Researcher: The target is a phage tail assembly chaperone protein, with this sequence: MPIAYTWQFDSLDVFPTYQTVTDAVESMHWRLTADDGLGHQAQAYGEQKTGPIDVNDFIPYDDLTLADVQGWCETQMGPDLDAVKAVLVGQINEQISPTVVSLPPPW

The starting minibinder is: MQYGVVETPRGELFIFEAPPDPSFSDLVRILEEELPEDVFRALRESPNGFPGKGVFEFPDPEEALRYAERRSPRVRLSRRFRRALRRARRRR

Structure prediction before any mutation:
Amino acid sequence: MPIAYTWQFDSLDVFPTYQTVTDAVESMHWRLTADDGLGHQAQAYGEQKTGPIDVNDFIPYDDLTLADVQGWCETQMGPDLDAVKAVLVGQINEQISPTVVSLPPPW
Amino acid sequence: MQYGVVETPRGELFIFEAPPDPSFSDLVRILEEELPEDVFRALRESPNGFPGKGVFEFPDPEEALRYAERRSPRVRLSRRFRRALRRARRRR
């Protein structure tokens, strides 16, 4: 079964005033959950800065959607996103086939 | 509780104890208390955001430790994590 990835954003940090716009997102507090659909999950989280803010291509805060913020976050993470996903897959694989297991004493 | 692994600017892996999915302010407080000041400041000033490339969350302290040791010869443990690991090992 393919791994499903789910983004969540706990909060967004904004500049209340930035050049000509209000509440411009400066950073995104992200969480990414990997789920194999078979009972195994792994999660990572952090803060990702939005990078340069283009006031001429601006979405008012109240109009932002999850898809907008996710797109910004993924773009700004760049190759780091693939690295995060690889670690999450590795965590799920360890759950499926642990390299170390504990056994009770035989007595 | 959960166990987070973060990469420091020097390429060390640091393992700490935190509630699941901590708020950003709680994460800042936890890492400020547990990391050396120079390391914490470097993470705080990361151009990508705090803490650097993110925190990988583990439900089991042994799993967090195995992950970190496979990826780096330089692994540092918070005091709270060391305590949690000792507790987990006593129960086995």

Modeller: All structures and binding outcomes discussed here are computed predictions, not measurements.

Researcher: How is the binder mutation R92L categorised: affinity-enhancing, affinity-reducing or affinity-neutral?

Modeller: Strongly affinity-reducing, by prediction. Loop residue R92 hydrogen-bonds to target S102, which a leucine side chain cannot do. The variant has no reliable bound pose, so the cause remains uncertain.

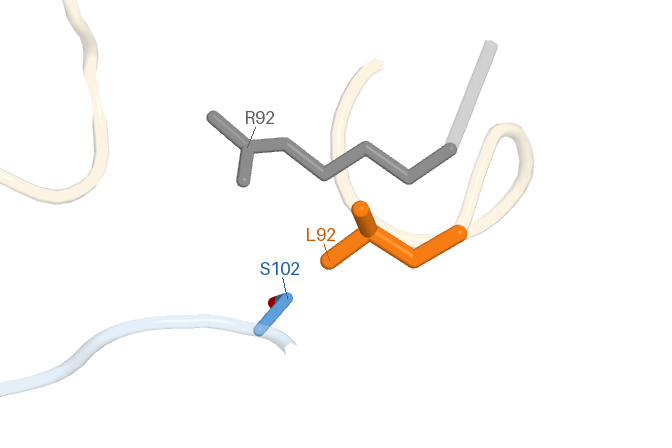
R92L beside target S102, with the old side chain gray, the new one orange and the target residue blue. These views use one predicted model apiece and draw its polar contacts as dashes; the discussion ignores those that don't recur across predictions.

Researcher: Would F24L be considered an affinity-maturing change?

Modeller: No, it sharply erodes predicted affinity. F24, in the binder's first helix, rests against target H29 and E47. With leucine, no dependable placement emerges, suggesting that the flat ring matters.

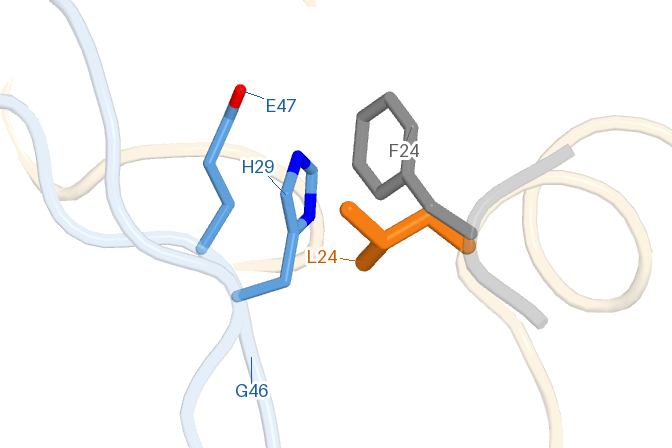
F24L, laid onto the earlier pose, with target H29, G46 and E47.

Researcher: Would N48Y bind less well than the running best?

Modeller: Yes, it is predicted to bind less well. The binder loop at N48 makes backbone hydrogen bonds with target Q48 and K49. Tyrosine loses these and leans on target D80, while binder F56 gains target L88. The new packing apparently fails to repay the lost bonds.

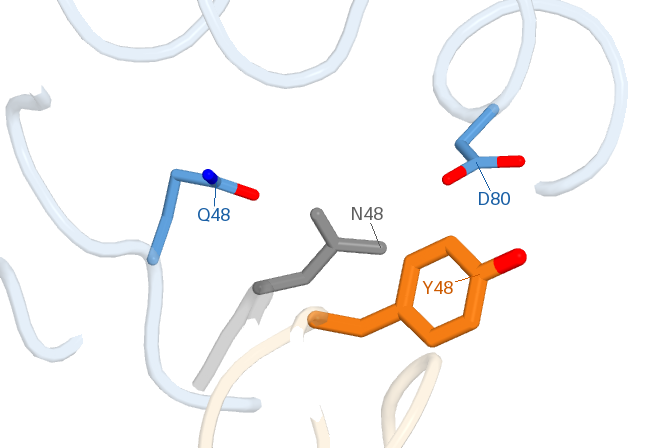
N48Y with target Q48 and D80.

Researcher: Is binding lower or higher after E57S?

Modeller: Higher, as modelled, and E57S is carried forward. This position in the binder's third strand keeps its backbone bonds to target Q43 and Q91 but stops touching target Y45. Binder Q2 now packs against and hydrogen-bonds to that tyrosine, and binder P22 replaces D21 as the partner of target R31. A shorter side chain may let its neighbours settle better.

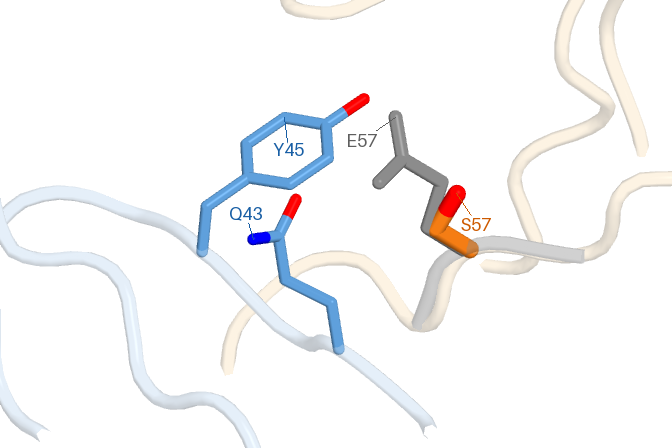
E57S with target Q43 and Y45.

Researcher: Which category does F58H fall into?

Modeller: Affinity-reducing, by a large predicted margin. F58, on the same binder strand, lies against target Q91. Histidine is smaller and more polar and may cover that helix poorly, though its pose is too uncertain to tell.

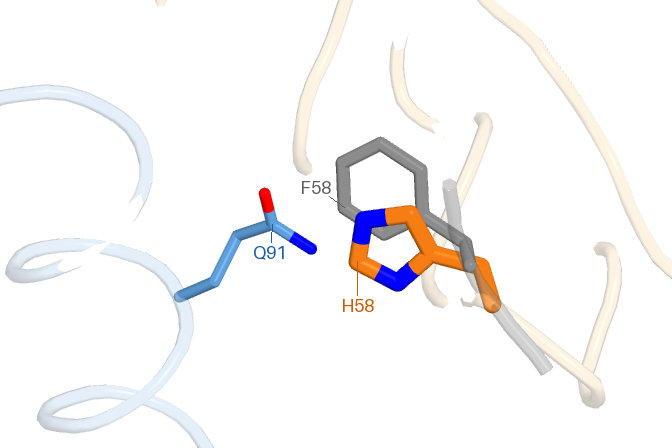
F58H, laid onto the earlier pose, with target Q91.

Researcher: Does F50Y mature affinity?

Modeller: No, it erodes computed affinity. This binder loop position keeps both backbone bonds to target E47. Binder Q2 loses its packing against target Y45, but nothing local explains the cost of the added hydroxyl.

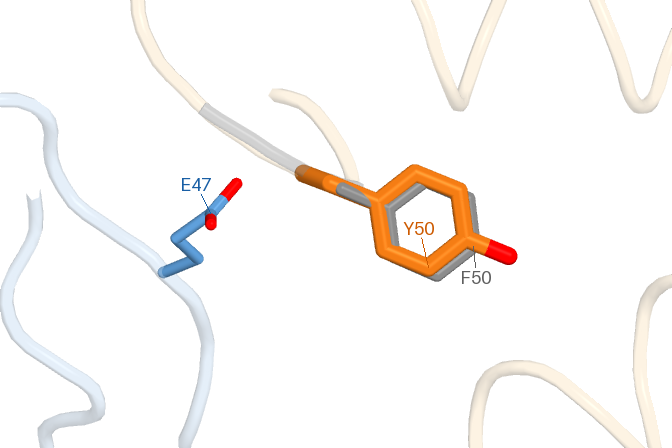
F50Y with target E47.

Researcher: Would the R70I variant bind less well?

Modeller: No, it is expected to bind about as well, and R70 stays. In the running best, this arginine in the binder's third helix only grazes target E94 and T99. Isoleucine still brushes T99, so there seems little to lose.

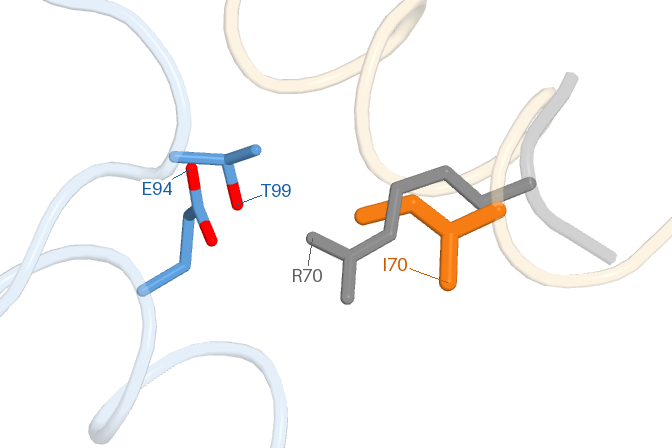
R70I with target E94 and T99.

Researcher: Does P22A leave binding lower or higher?

Modeller: Neither; the prediction is essentially the same, and proline stays. Alanine preserves the binder loop's backbone bond to target R31 but gives up contact with target Y45, which therefore looks dispensable at this position.

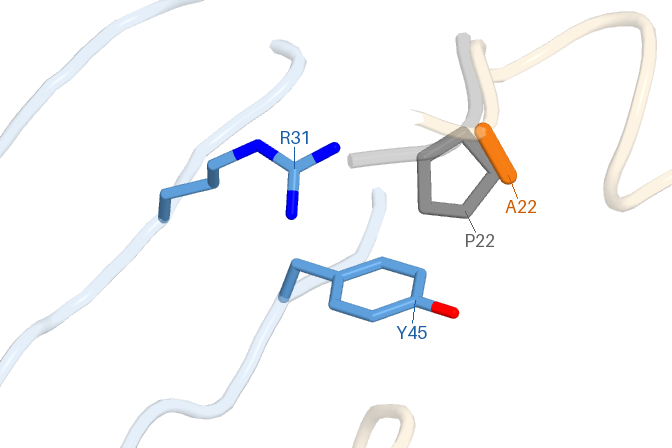
P22A with target R31 and Y45.

Researcher: How would you categorise L27I/R44M?

Modeller: Markedly affinity-reducing in the prediction. Position 27, in the binder's first helix, still meets target Y45, while position 44, in the second, loses its faint touch on target E47. Binder F24 and F56 gain contacts with target D10 and L88 respectively, but binder Q2 loses its packing on target Y45, and binder F50 loses a bond to target E47. Neither mutation can be blamed alone.

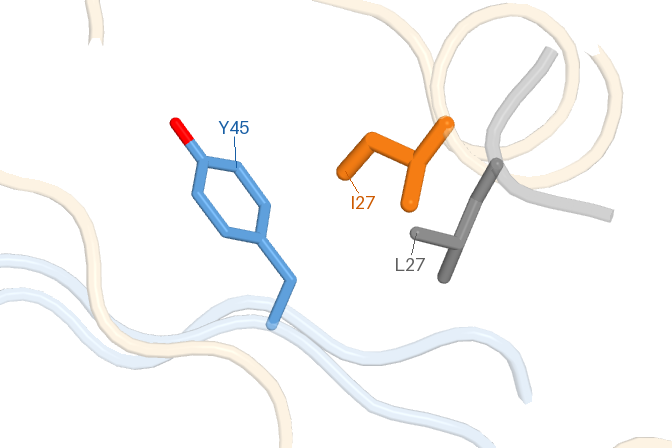
L27I with target Y45.

Researcher: Would F24W/L27F count as affinity-maturing?

Modeller: No, modelled affinity falls steeply. Binder W24 keeps target H29 and E47 and adds G46. Binder F27 still touches target Y45, but binder P22 no longer does. Two enlarged side chains on one helix may crowd this patch, though their effects cannot be separated.

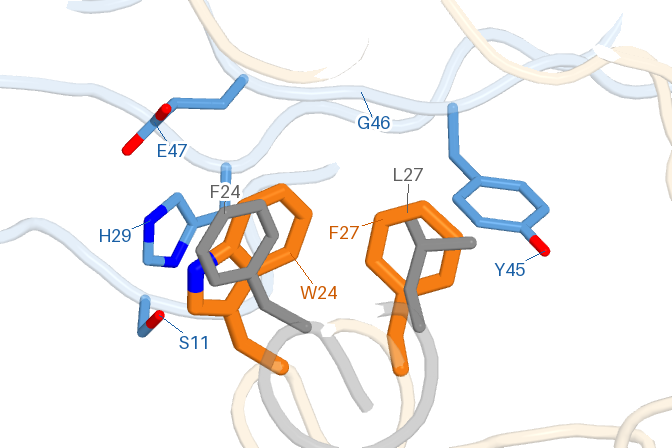
F24W/L27F with target S11, H29, Y45, G46 and E47.

Researcher: Would L27A bind less well than the running best?

Modeller: No, it is predicted to bind better, and it joins E57S. Alanine still reaches target Y45, binder F24 gains target G46, and binder R44 forms a salt bridge with target E47. Binder Q2 lets go of target Y45, and binder N48 loses its bond to target K49. Plausibly, the small side chain lets the first helix sit closer.

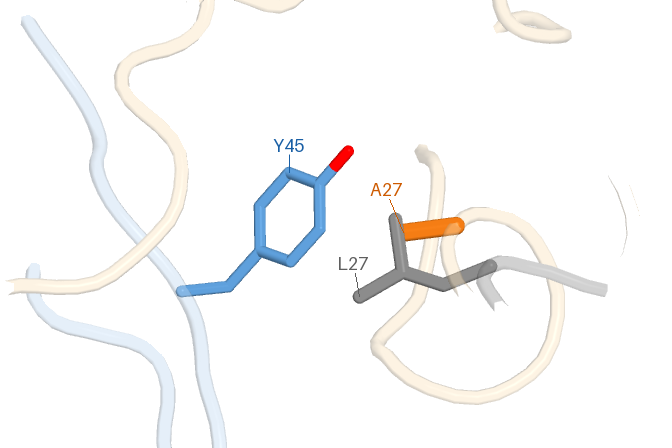
L27A with target Y45.

Researcher: Is binding lower or higher after D21N/G54E?

Modeller: Much lower, as computed. Both lie in binder loops. D21 has a salt bridge to target R31 in the running best, which neutral asparagine loses. Binder G54 only skims the target, whereas glutamate presses against target W30 and V84, and binder K53 leaves target D80. Either the lost bridge or a charge against nonpolar groups could be responsible.

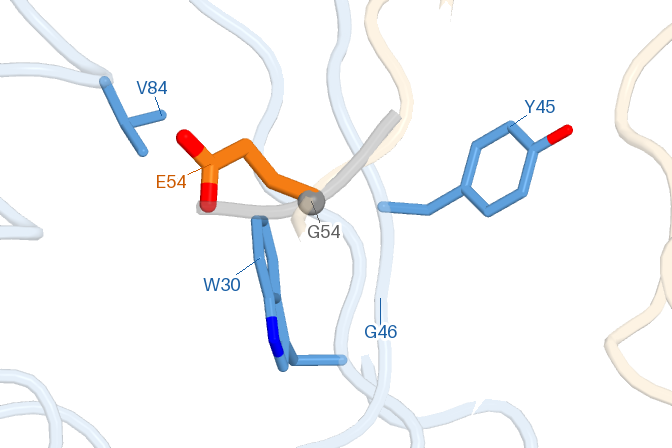
G54E with target W30, Y45, G46 and V84.

Researcher: Is G54A/V55I affinity-enhancing, affinity-reducing or affinity-neutral?

Modeller: Affinity-enhancing by prediction, and both enter the running best. Binder A54 sets a methyl group against target W30. I55, on the binder's third strand, keeps the backbone bond and packing with target Y45. Binder N48 regains its bond to target K49, although the salt bridges from binder D21 and R44 go, as does binder K53's contact with target D80. A snugger nonpolar fit may explain the gain, but the credit belongs to the pair.

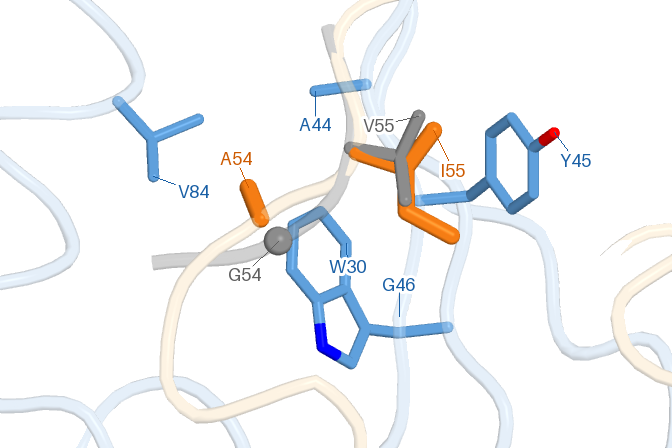
G54A/V55I with target W30, A44, Y45, G46 and V84.

Researcher: Is S57I an affinity-maturing change?

Modeller: No, it greatly erodes expected affinity. Isoleucine keeps the backbone bond to target Q43, adds one to target Q91 and touches target Y45. The original glutamate has those same contacts and also trails serine, so bulk here seems unwelcome even when it adds contacts.

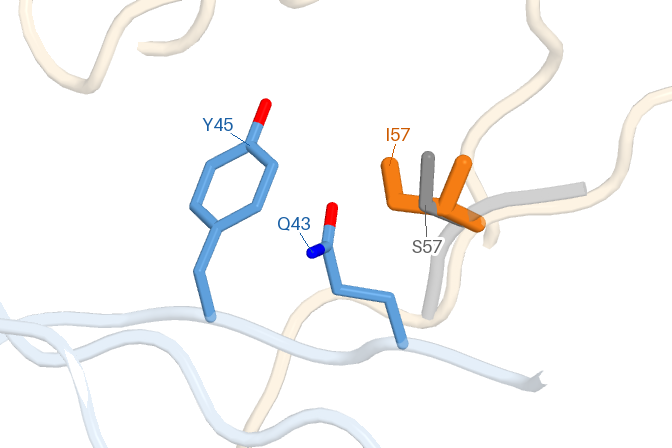
S57I with target Q43 and Y45.

Researcher: Would F58K bind less well?

Modeller: Yes, far less well in the prediction, with no trustworthy pose. A flexible, charged chain replaces the ring against target Q91. Together with the histidine round, this suggests a need for a large nonpolar face.

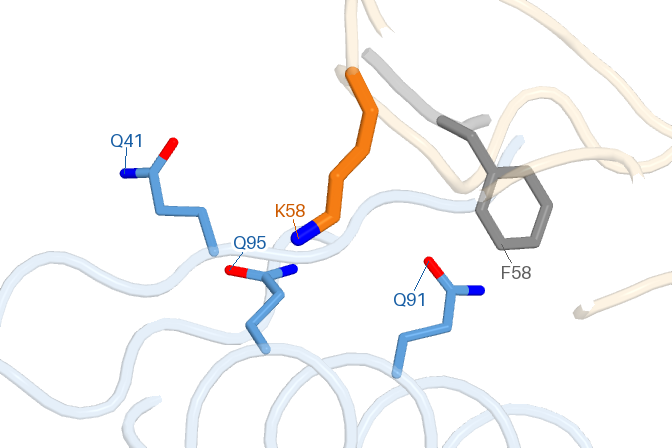
F58K, laid onto the earlier pose, with target Q41, Q91 and Q95.

Researcher: Does binding go down or up with F56S?

Modeller: Far down, as modelled. From the binder's third strand, F56 spans target strand residue A44 and helix residues V84, V87 and L88. Serine merely grazes target Q43, V87 and Q91, probably leaving that hydrophobic patch unfilled. A new contact between binder S57 and target Y45 does not compensate.

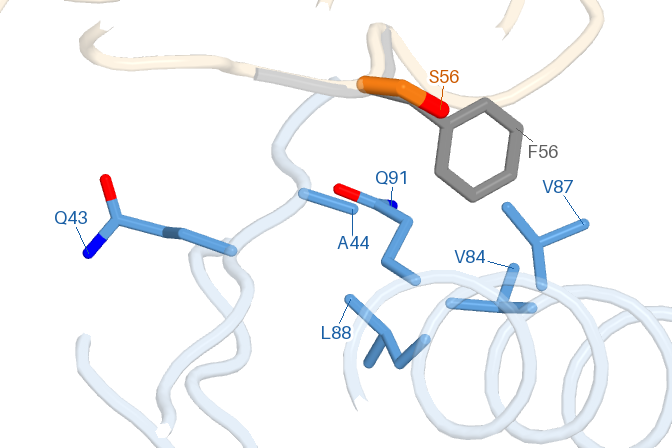
F56S with target Q43, A44, V84, V87, L88 and Q91.

Researcher: What is the category for S57I/F58Y?

Modeller: Affinity-reducing, by prediction. Binder I57 again adds contacts with target Y45 and Q91, binder Y58 keeps a ring against Q91, and binder R70 loses its packing on target T99. The drop is milder than with S57I alone, hinting that tyrosine is tolerated, but F58Y is untested by itself.

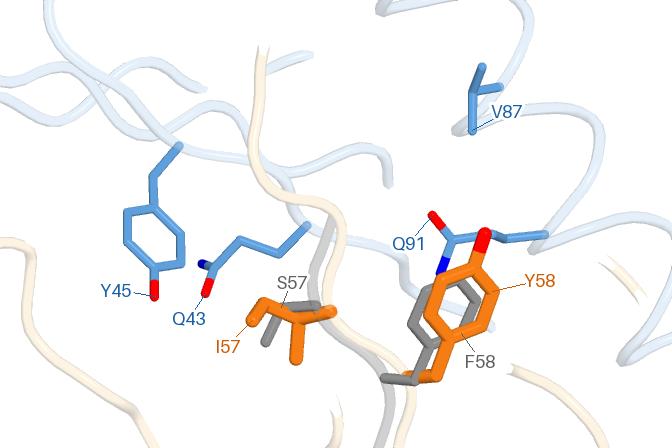
S57I/F58Y with target Q43, Y45, V87 and Q91.

Researcher: Would A54V mature affinity?

Modeller: No, predicted affinity declines. Valine reaches target V84 as well as W30, but binder N48 and F50 lose backbone pairing with target K49 and E47, and binder R70 no longer rests against target T99. The branched side chain may lever the loop away.

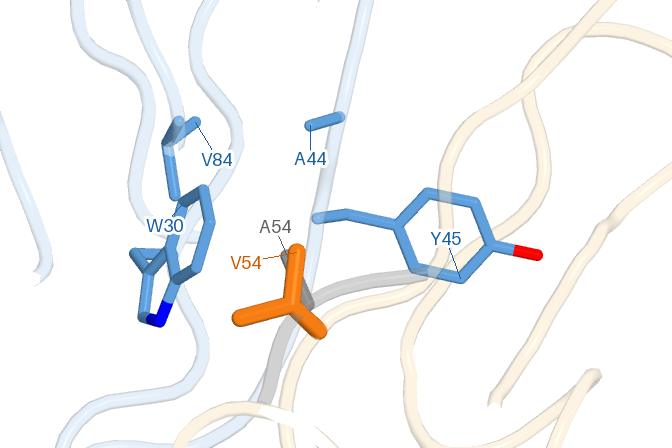
A54V with target W30, A44, Y45 and V84.

Researcher: Which design is best overall?

Modeller: The one carrying L27A/G54A/V55I/E57S. It is predicted to bind far better than the starting design, with a confidently modelled interface. Its sequence is: MQYGVVETPRGELFIFEAPPDPSFSDAVRILEEELPEDVFRALRESPNGFPGKAIFSFPDPEEALRYAERRSPRVRLSRRFRRALRRARRRR

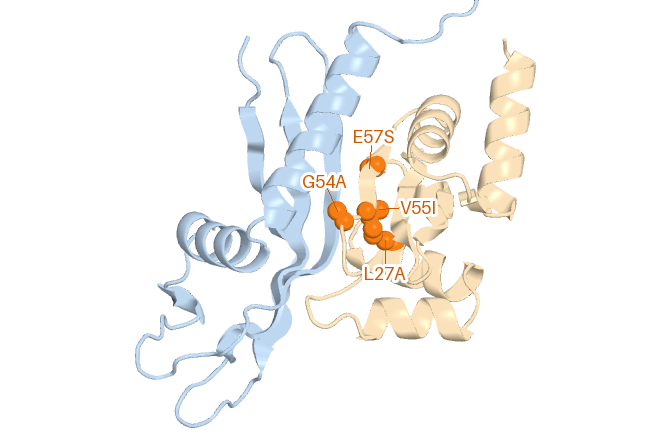
The final complex, with the target pale blue, the binder pale orange and the side chains changed from the start as orange spheres.

Researcher: What does this target want from a binder?

Modeller: The predictions favor backbone pairing along a target strand, with binder positions 57, 55, 50 and 48 bonding to target Q43, Y45, E47 and K49 respectively. Around that, they favor aromatic rings on the binder: F24 over target H29, G46 and E47, F56 against target A44, V84, V87 and L88, and F58 against target Q91.

Small side chains do best at binder 27 and 57, beside target Y45. Alanine at binder 54, facing target W30, is favored together with isoleucine at 55. Binder N48, F50 and R92 are best retained, although R92 makes no steady contact in the final complex. Binder 22 and 70 tolerate the substitutions tried.

The predictions argue against shrinking the rings at binder 24, 56 and 58, adding bulk at 57 or going beyond alanine at 54. Extra packing looks like a poor trade when it costs backbone hydrogen bonds.